Side-chain swaps in a nanobody against a bacterial DUF2442 domain-containing protein

The starting design was a nanobody (VHH) modelled against a bacterial DUF2442 domain-containing protein. All structures and effects on binding were computed, and none was measured. Numbering is sequential along each chain and follows no antibody scheme.

Target: MKFHKVKDVSALSNLRLNIQFTNGTTKIYDVAPLMQRFSVFKILGDEALFRDVKVEQGGYGIVWNDDLDLSCDEL

Starting design: DVQLQESGGGLVQAGGSLRLSCAASGSILNFYRMGWWRQAPGKEREFVARIFALSTITLADSVKGRFTISIDSAENTLALQMNRLKPEDTAVYYCFAQLDRKYWGQGTQVTVSS

Predicted complex (target, then binder):
Amino acid sequence: MKFHKVKDVSALSNLRLNIQFTNGTTKIYDVAPLMQRFSVFKILGDEALFRDVKVEQGGYGIVWNDDLDLSCDEL
Amino acid sequence: DVQLQESGGGLVQAGGSLRLSCAASGSILNFYRMGWWRQAPGKEREFVARIFALSTITLADSVKGRFTISIDSAENTLALQMNRLKPEDTAVYYCFAQLDRKYWGQGTQVTVSS
Repeated sequence: MKFHKVKDVSALSNLRLNIQFTNGTTKIYDVAPLMQRFSVFKILGDEALFRDVKVEQGGYGIVWNDDLDLSCDEL
Repeated sequence: DVQLQESGGGLVQAGGSLRLSCAASGSILNFYRMGWWRQAPGKEREFVARIFALSTITLADSVKGRFTISIDSAENTLALQMNRLKPEDTAVYYCFAQLDRKYWGQGTQVTVSS
């Protein structure tokens, strides 16, 4: 399975993310289904936290805090 | 608090198979990320396999085609089927689960003899 590192991430409205990969492709990722399924993601209803998303060191994923991240192969 | 217990480790000849199981004290369907890591003596713990959101499977390149990860909801266990084992697969295998925080099992030894 081929995965691509994350180059950049930005928060959009309605719990969506614009994710740019190092291979030049982009993806709109919708976080809402994760929030519906898994309670730990419900803290992303806080807009300030949601918008504070960052690319993980090395491009291996995106991170909000020590307990909440998504790896590049999970996006 | 969540507790994870591995089983199924042991000694096996190269080319053989083992099936590891990880039992969880709570419902295994609640974890958004589950998987297996391993650590050989003198080495850093390394990723082996993961299930994300109960559906998306990722395997380390070194085990692709040989290892399969799965969930048995009826038994409330996470399994790792290891086929065509190599001496390089010798390690302590740790079950990993993530819910409100990261949980680790105590590990089960897998030893592959040539």

The binder covered a hydrophobic patch and an adjoining acidic one. In CDR1, Tyr32 packed against target Phe38, Val40 and Phe41 and hydrogen-bonded to the Asp67 backbone. Binder Arg33 formed salt bridges with target Asp69 and Glu74 and a hydrogen bond to the Asp69 backbone. In CDR2, Arg50 paired with target Asp73 and Glu74, Phe52 lay against Leu34, Leu70 and Glu74, Ala53 and Leu54 rested on Phe38, and Thr58 packed against and hydrogen-bonded to Asp73. Framework Lys64 touched target Met1. Each trial was compared with the baseline, the best design up to that point.

Trial 1. D100G was predicted to stabilize the complex and became the baseline. This CDR3 position only grazed target Val40 and Asp67 before and after, while binder Thr58 lost its packing on Asp73. The contacts did not explain the gain, but removing a carboxylate near an acidic surface may have eased repulsion.

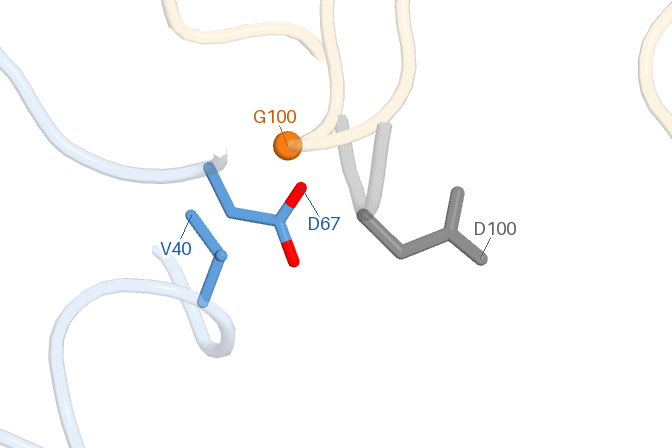
D100G near target Val40 and Asp67, with the old side chain in gray, the new one in orange and target residues in blue. Only one of the repeated predictions is pictured each time, with dashes for its possible hydrogen bonds; a bond that most other predictions lack is treated as absent in the text.

Trial 2. F31Y with G100A was inferior by the score and was dropped. In CDR1, Tyr31 brushed target Phe38 as Phe31 had. Ala100 stayed near Val40 but lost touch with Asp67, and binder Tyr32 lost its hydrogen bond to the Asp67 backbone. Neither swap could be blamed individually.

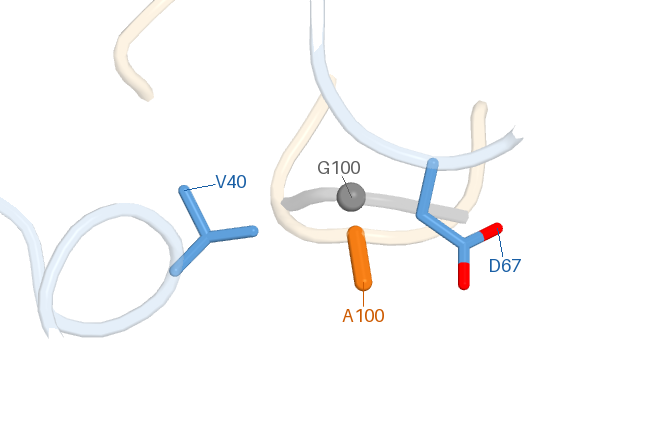
G100A beside target Val40 and Asp67.

Trial 3. L29T, in CDR1, left predicted binding essentially unchanged and was not kept. The backbone of Leu29 had hydrogen-bonded to target Arg37, whereas Thr29 merely skimmed Phe38. That bond appeared to be dispensable.

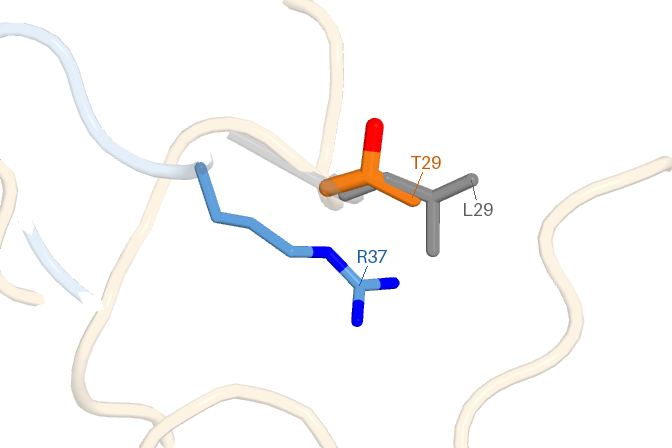
L29T beside target Arg37.

Trial 4. F31I with L99V was about level by the score, so the baseline stood. Ile31 and, in CDR3, Val99 retained their predecessors' faint contacts with target Phe38 and Val40, respectively. The backbone of binder Ala53 gained a hydrogen bond to Arg37 while Leu54 lost its packing on Phe38, changes that may have offset each other.

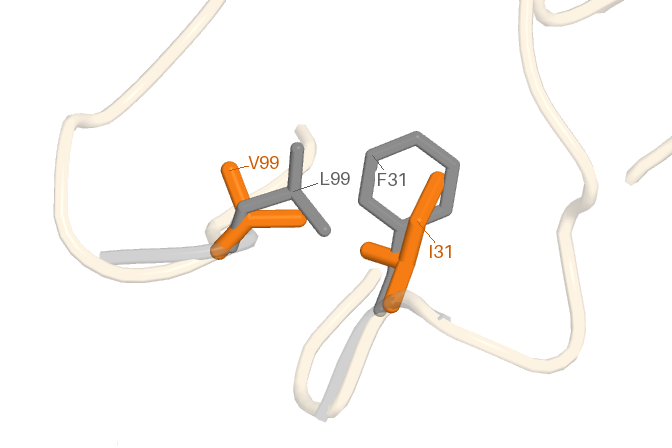
F31I and L99V, with no target residue close enough to be drawn.

Trial 5. Y32F was predicted to boost binding and was carried forward. The ring still packed against target Phe38, Val40 and Phe41, but the hydrogen bond to the Asp67 backbone disappeared along with the hydroxyl. Burying a hydroxyl means stripping it of water, and this bond may not have repaid that cost.

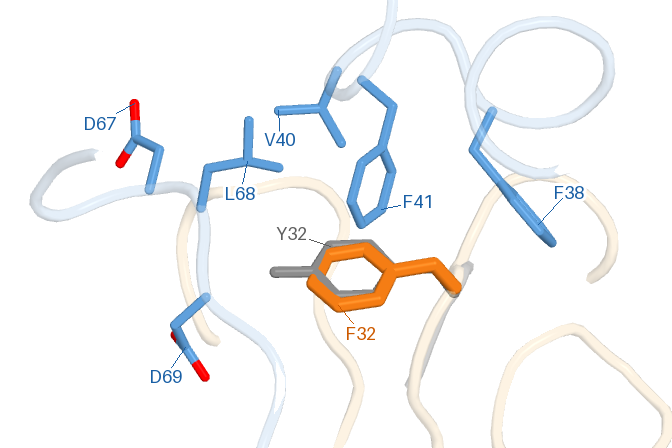
Y32F among target Phe38, Val40, Phe41 and Asp67 to Asp69.

Trial 6. F31V with L54D was predicted to destabilize the complex severely and was discarded. Phe31 had grazed target Phe38 and Leu54 had packed against it, but the variant could not be placed reliably on the target. A carboxylate is a poor partner for a hydrophobic ring, although the effect of Asp54 was not separated from that of Val31.

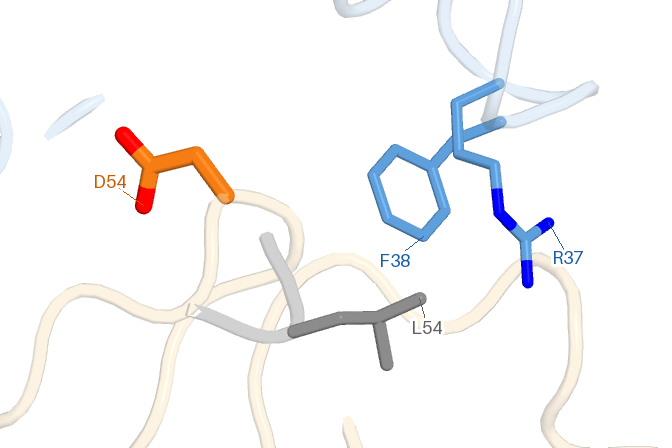
L54D near target Arg37 and Phe38, with the variant laid onto the earlier design's pose.

Trial 7. L29S made no appreciable difference to predicted stability and was not adopted. Like threonine, serine gave up the backbone hydrogen bond to target Arg37 and touched Phe38 lightly. Binder position 29 thus seemed not to need a large hydrophobic side chain.

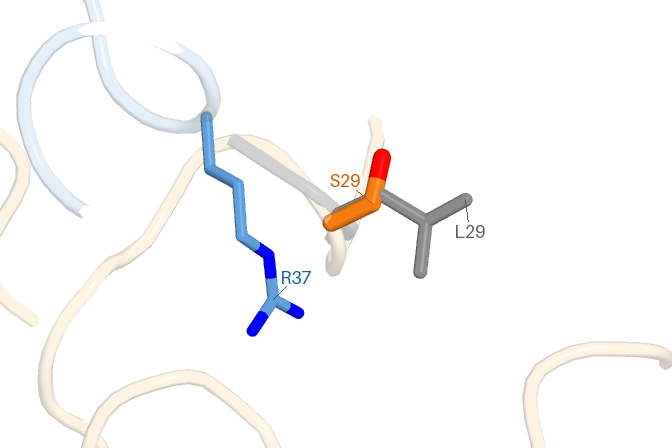
L29S beside target Arg37.

Trial 8. R33N with A53V was far inferior by the score and was set aside. No dependable binding mode emerged. Short, neutral asparagine could not have reproduced the salt bridges from Arg33 to target Asp69 and Glu74, and valine may have crowded Phe38 where Ala53 had fitted. Either swap or both could have been responsible.

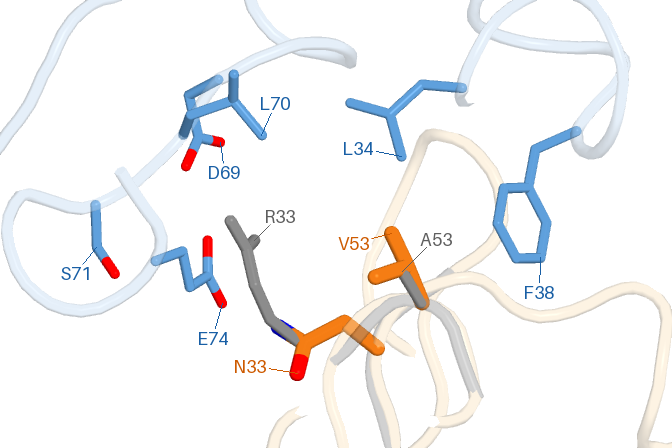
R33N and A53V, laid onto the earlier design's pose, near target Leu34, Phe38, Asp69 and Glu74.

Trial 9. F32L was predicted to diminish binding sharply, and Phe32 was retained. Leucine still packed against target Phe38 and Phe41 but no longer against Val40, and binder Leu54 lost its packing on Phe38. Hydrophobicity alone seemed insufficient, with a broad, flat ring probably filling this site better.

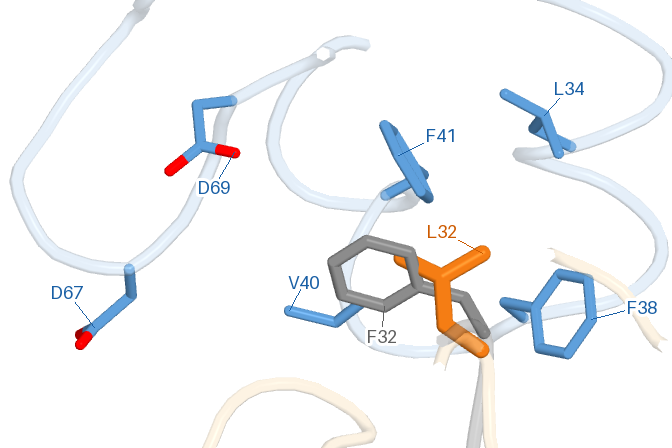
F32L among target Leu34, Phe38, Val40 and Phe41.

Trial 10. For F31W with A53S, the prediction was a strongly destabilized complex, and the pair was dropped. Both original residues had been near target Phe38, with Ala53 packed against it, but the variant's placement was uncertain. Tryptophan added bulk and serine added polarity beside that ring, and their effects could not be separated.

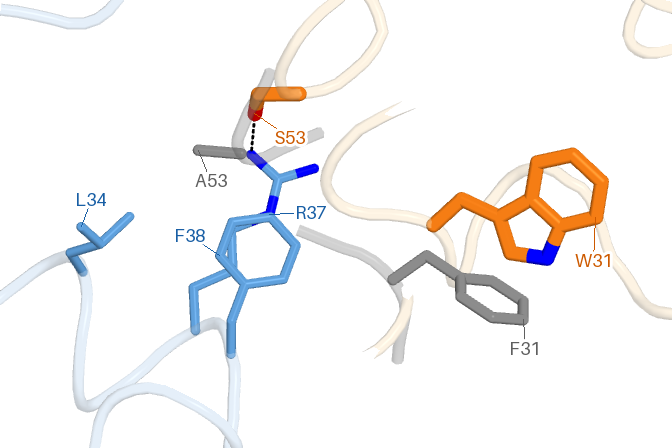
F31W and A53S near target Leu34, Arg37 and Phe38.

Trial 11. F31R was predicted to diminish binding greatly and was not kept. No trustworthy pose was found, although Phe31 had only brushed target Phe38. So slight a contact did not explain the loss. The new charge may have been unfavorable near target Arg37, or a hydrophobic residue may have helped to shape CDR1.

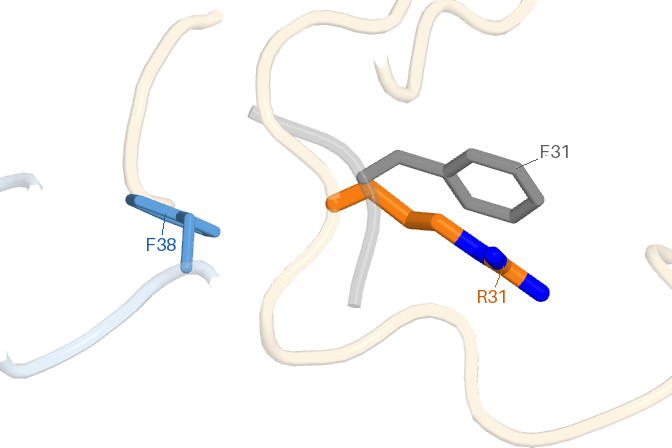
F31R near target Phe38, with the variant laid onto the earlier design's pose.

Trial 12. R33K with G100F proved markedly inferior by the score, leaving the baseline in place. The variant had no well-defined position on the target. Lysine preserved the charge of Arg33 but lacked the guanidinium group suited to engaging target Asp69 and Glu74 together. Phenylalanine added bulk where Gly100 had grazed Val40 and Asp67, so the failure could not be assigned to lysine alone.

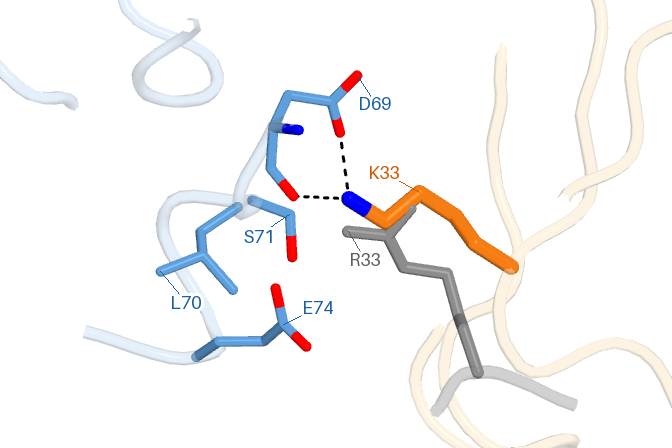
R33K near target Asp69, Leu70, Ser71 and Glu74.

Trial 13. R50K with T56I, both in CDR2, was predicted to stabilize the complex substantially and became the baseline. Lys50 kept the salt bridges to target Asp73 and Glu74, and added a hydrogen bond to Ser71 and packing against Glu74. Ile56 lightly touched Asp73 and Glu74, whereas Thr56 had made no consistent contact. The new contacts suggested that the more compact lysine suited this acidic site, but neither swap was tried alone.

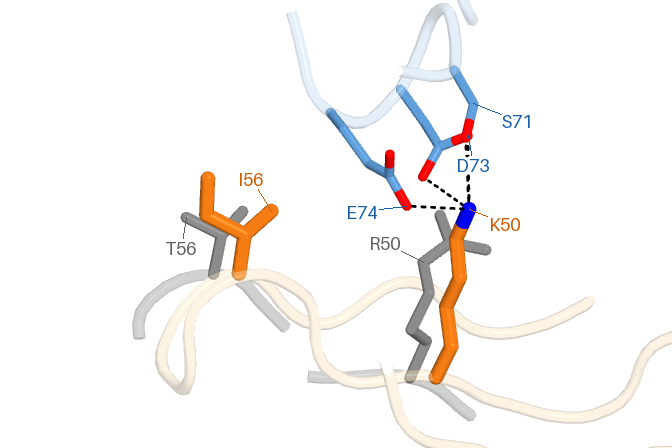
R50K and T56I beside target Ser71, Asp73 and Glu74.

Trial 14. F32G with R101H was predicted to diminish binding drastically and was discarded. The variant could not be positioned with confidence. Glycine removed the ring that had packed against target Phe38, Val40 and Phe41, while Arg101 in CDR3 had only skimmed Asp67. Given trial 9, the missing ring was the likelier cause, though histidine may have contributed.

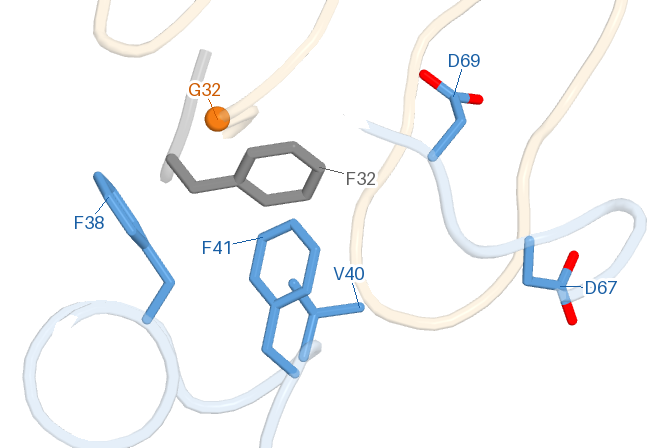
F32G near target Phe38, Val40, Phe41, Asp67 and Asp69.

Trial 15. L99S was neutral by the score, and the baseline was unchanged. Serine, like leucine, made only glancing contact with target Val40. Together with trial 4, this suggested that binder position 99 contributed little to the interface.

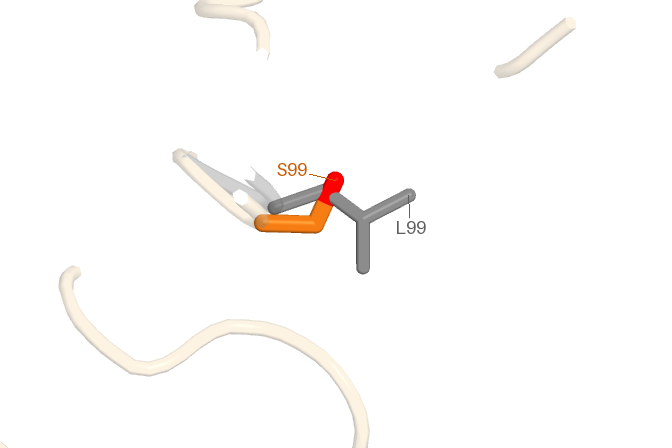
L99S, with no target residue close enough to be drawn.

Trial 16. T58I had little effect on predicted binding and was not carried forward. Thr58 had packed against and hydrogen-bonded to target Asp73. Isoleucine lost that bond but packed against both Asp73 and Glu74, while binder Lys50 lost its bond to Ser71. The wider packing may have compensated for the lost polar contacts.

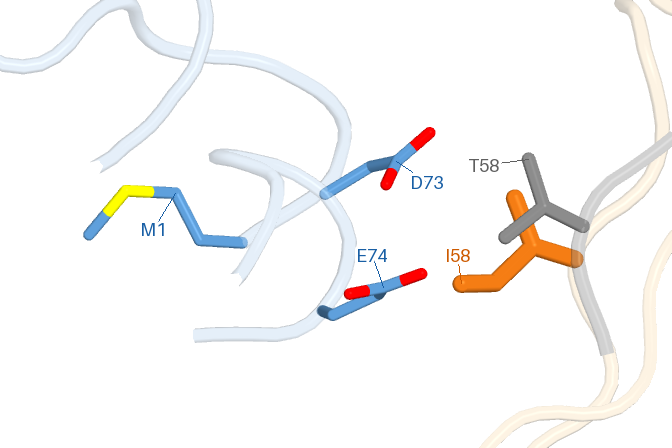
T58I near target Met1, Asp73 and Glu74.

Trial 17. K50N was predicted to destabilize the complex, so Lys50 stayed. Asparagine hydrogen-bonded to target Glu74 but lost both salt bridges, the bond to Ser71 and the packing on Glu74. A short, neutral amide seemed a poor substitute for a long, positive side chain beside two carboxylates.

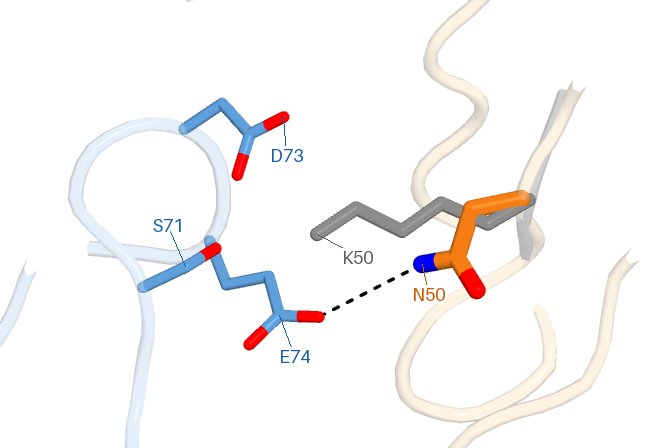
K50N beside target Ser71, Asp73 and Glu74.

Trial 18. R33L was greatly inferior by the score and was rejected. Leucine only brushed target Glu74, forfeiting both salt bridges and the hydrogen bond to the Asp69 backbone. Binder Lys50 also lost its packing on Glu74, and Thr58 its hydrogen bond and packing with Asp73. This single swap suggested that Arg33 both countered the target's charge and held neighboring contacts in place.

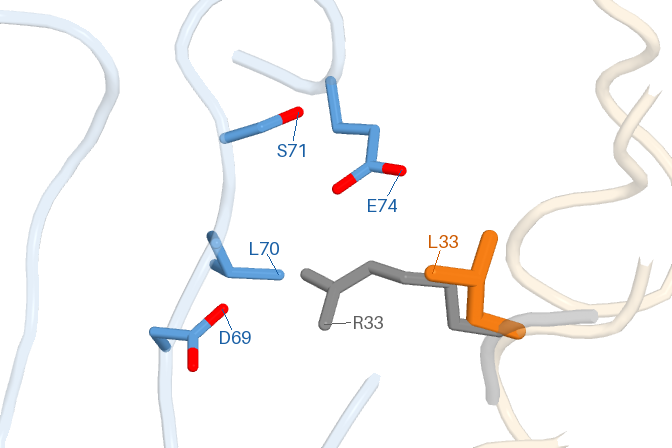
R33L near target Asp69, Leu70, Ser71 and Glu74.

The best design overall was that of trial 13, carrying Y32F, R50K, T56I and D100G. It was far superior to the starting design by the score, and its interface was predicted with confidence.

Final design: DVQLQESGGGLVQAGGSLRLSCAASGSILNFFRMGWWRQAPGKEREFVAKIFALSIITLADSVKGRFTISIDSAENTLALQMNRLKPEDTAVYYCFAQLGRKYWGQGTQVTVSS

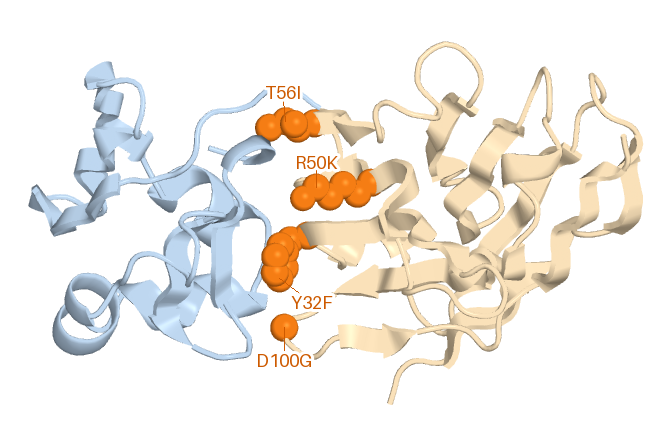
The final complex, with the target in pale blue, the binder in pale orange and side chains that differ from the start as orange spheres.

Against this target, the predictions favored an aromatic ring on the hydrophobic patch and positive charges on the acidic one. At binder position 32, facing target Phe38, Val40 and Phe41, phenylalanine outperformed tyrosine and, by a wide margin, leucine. Arginine was favored at 33, against Asp69 and Glu74, where every variant lacking it fared badly. Position 50, against Asp73 and Glu74, favored a positive side chain, with lysine best when accompanied by Ile56. Binder Phe52, Ala53 and Leu54 supplied nonpolar packing around target Leu34, Leu70 and Phe38, although none was varied alone. Glycine was preferred to aspartate at 100, position 58 accepted threonine or isoleucine, and positions 29 and 99 tolerated small polar residues. The predictions argued against removing the ring at 32, neutralizing 33 or 50, or placing arginine at 31, and less conclusively against polar or charged side chains at 53 and 54.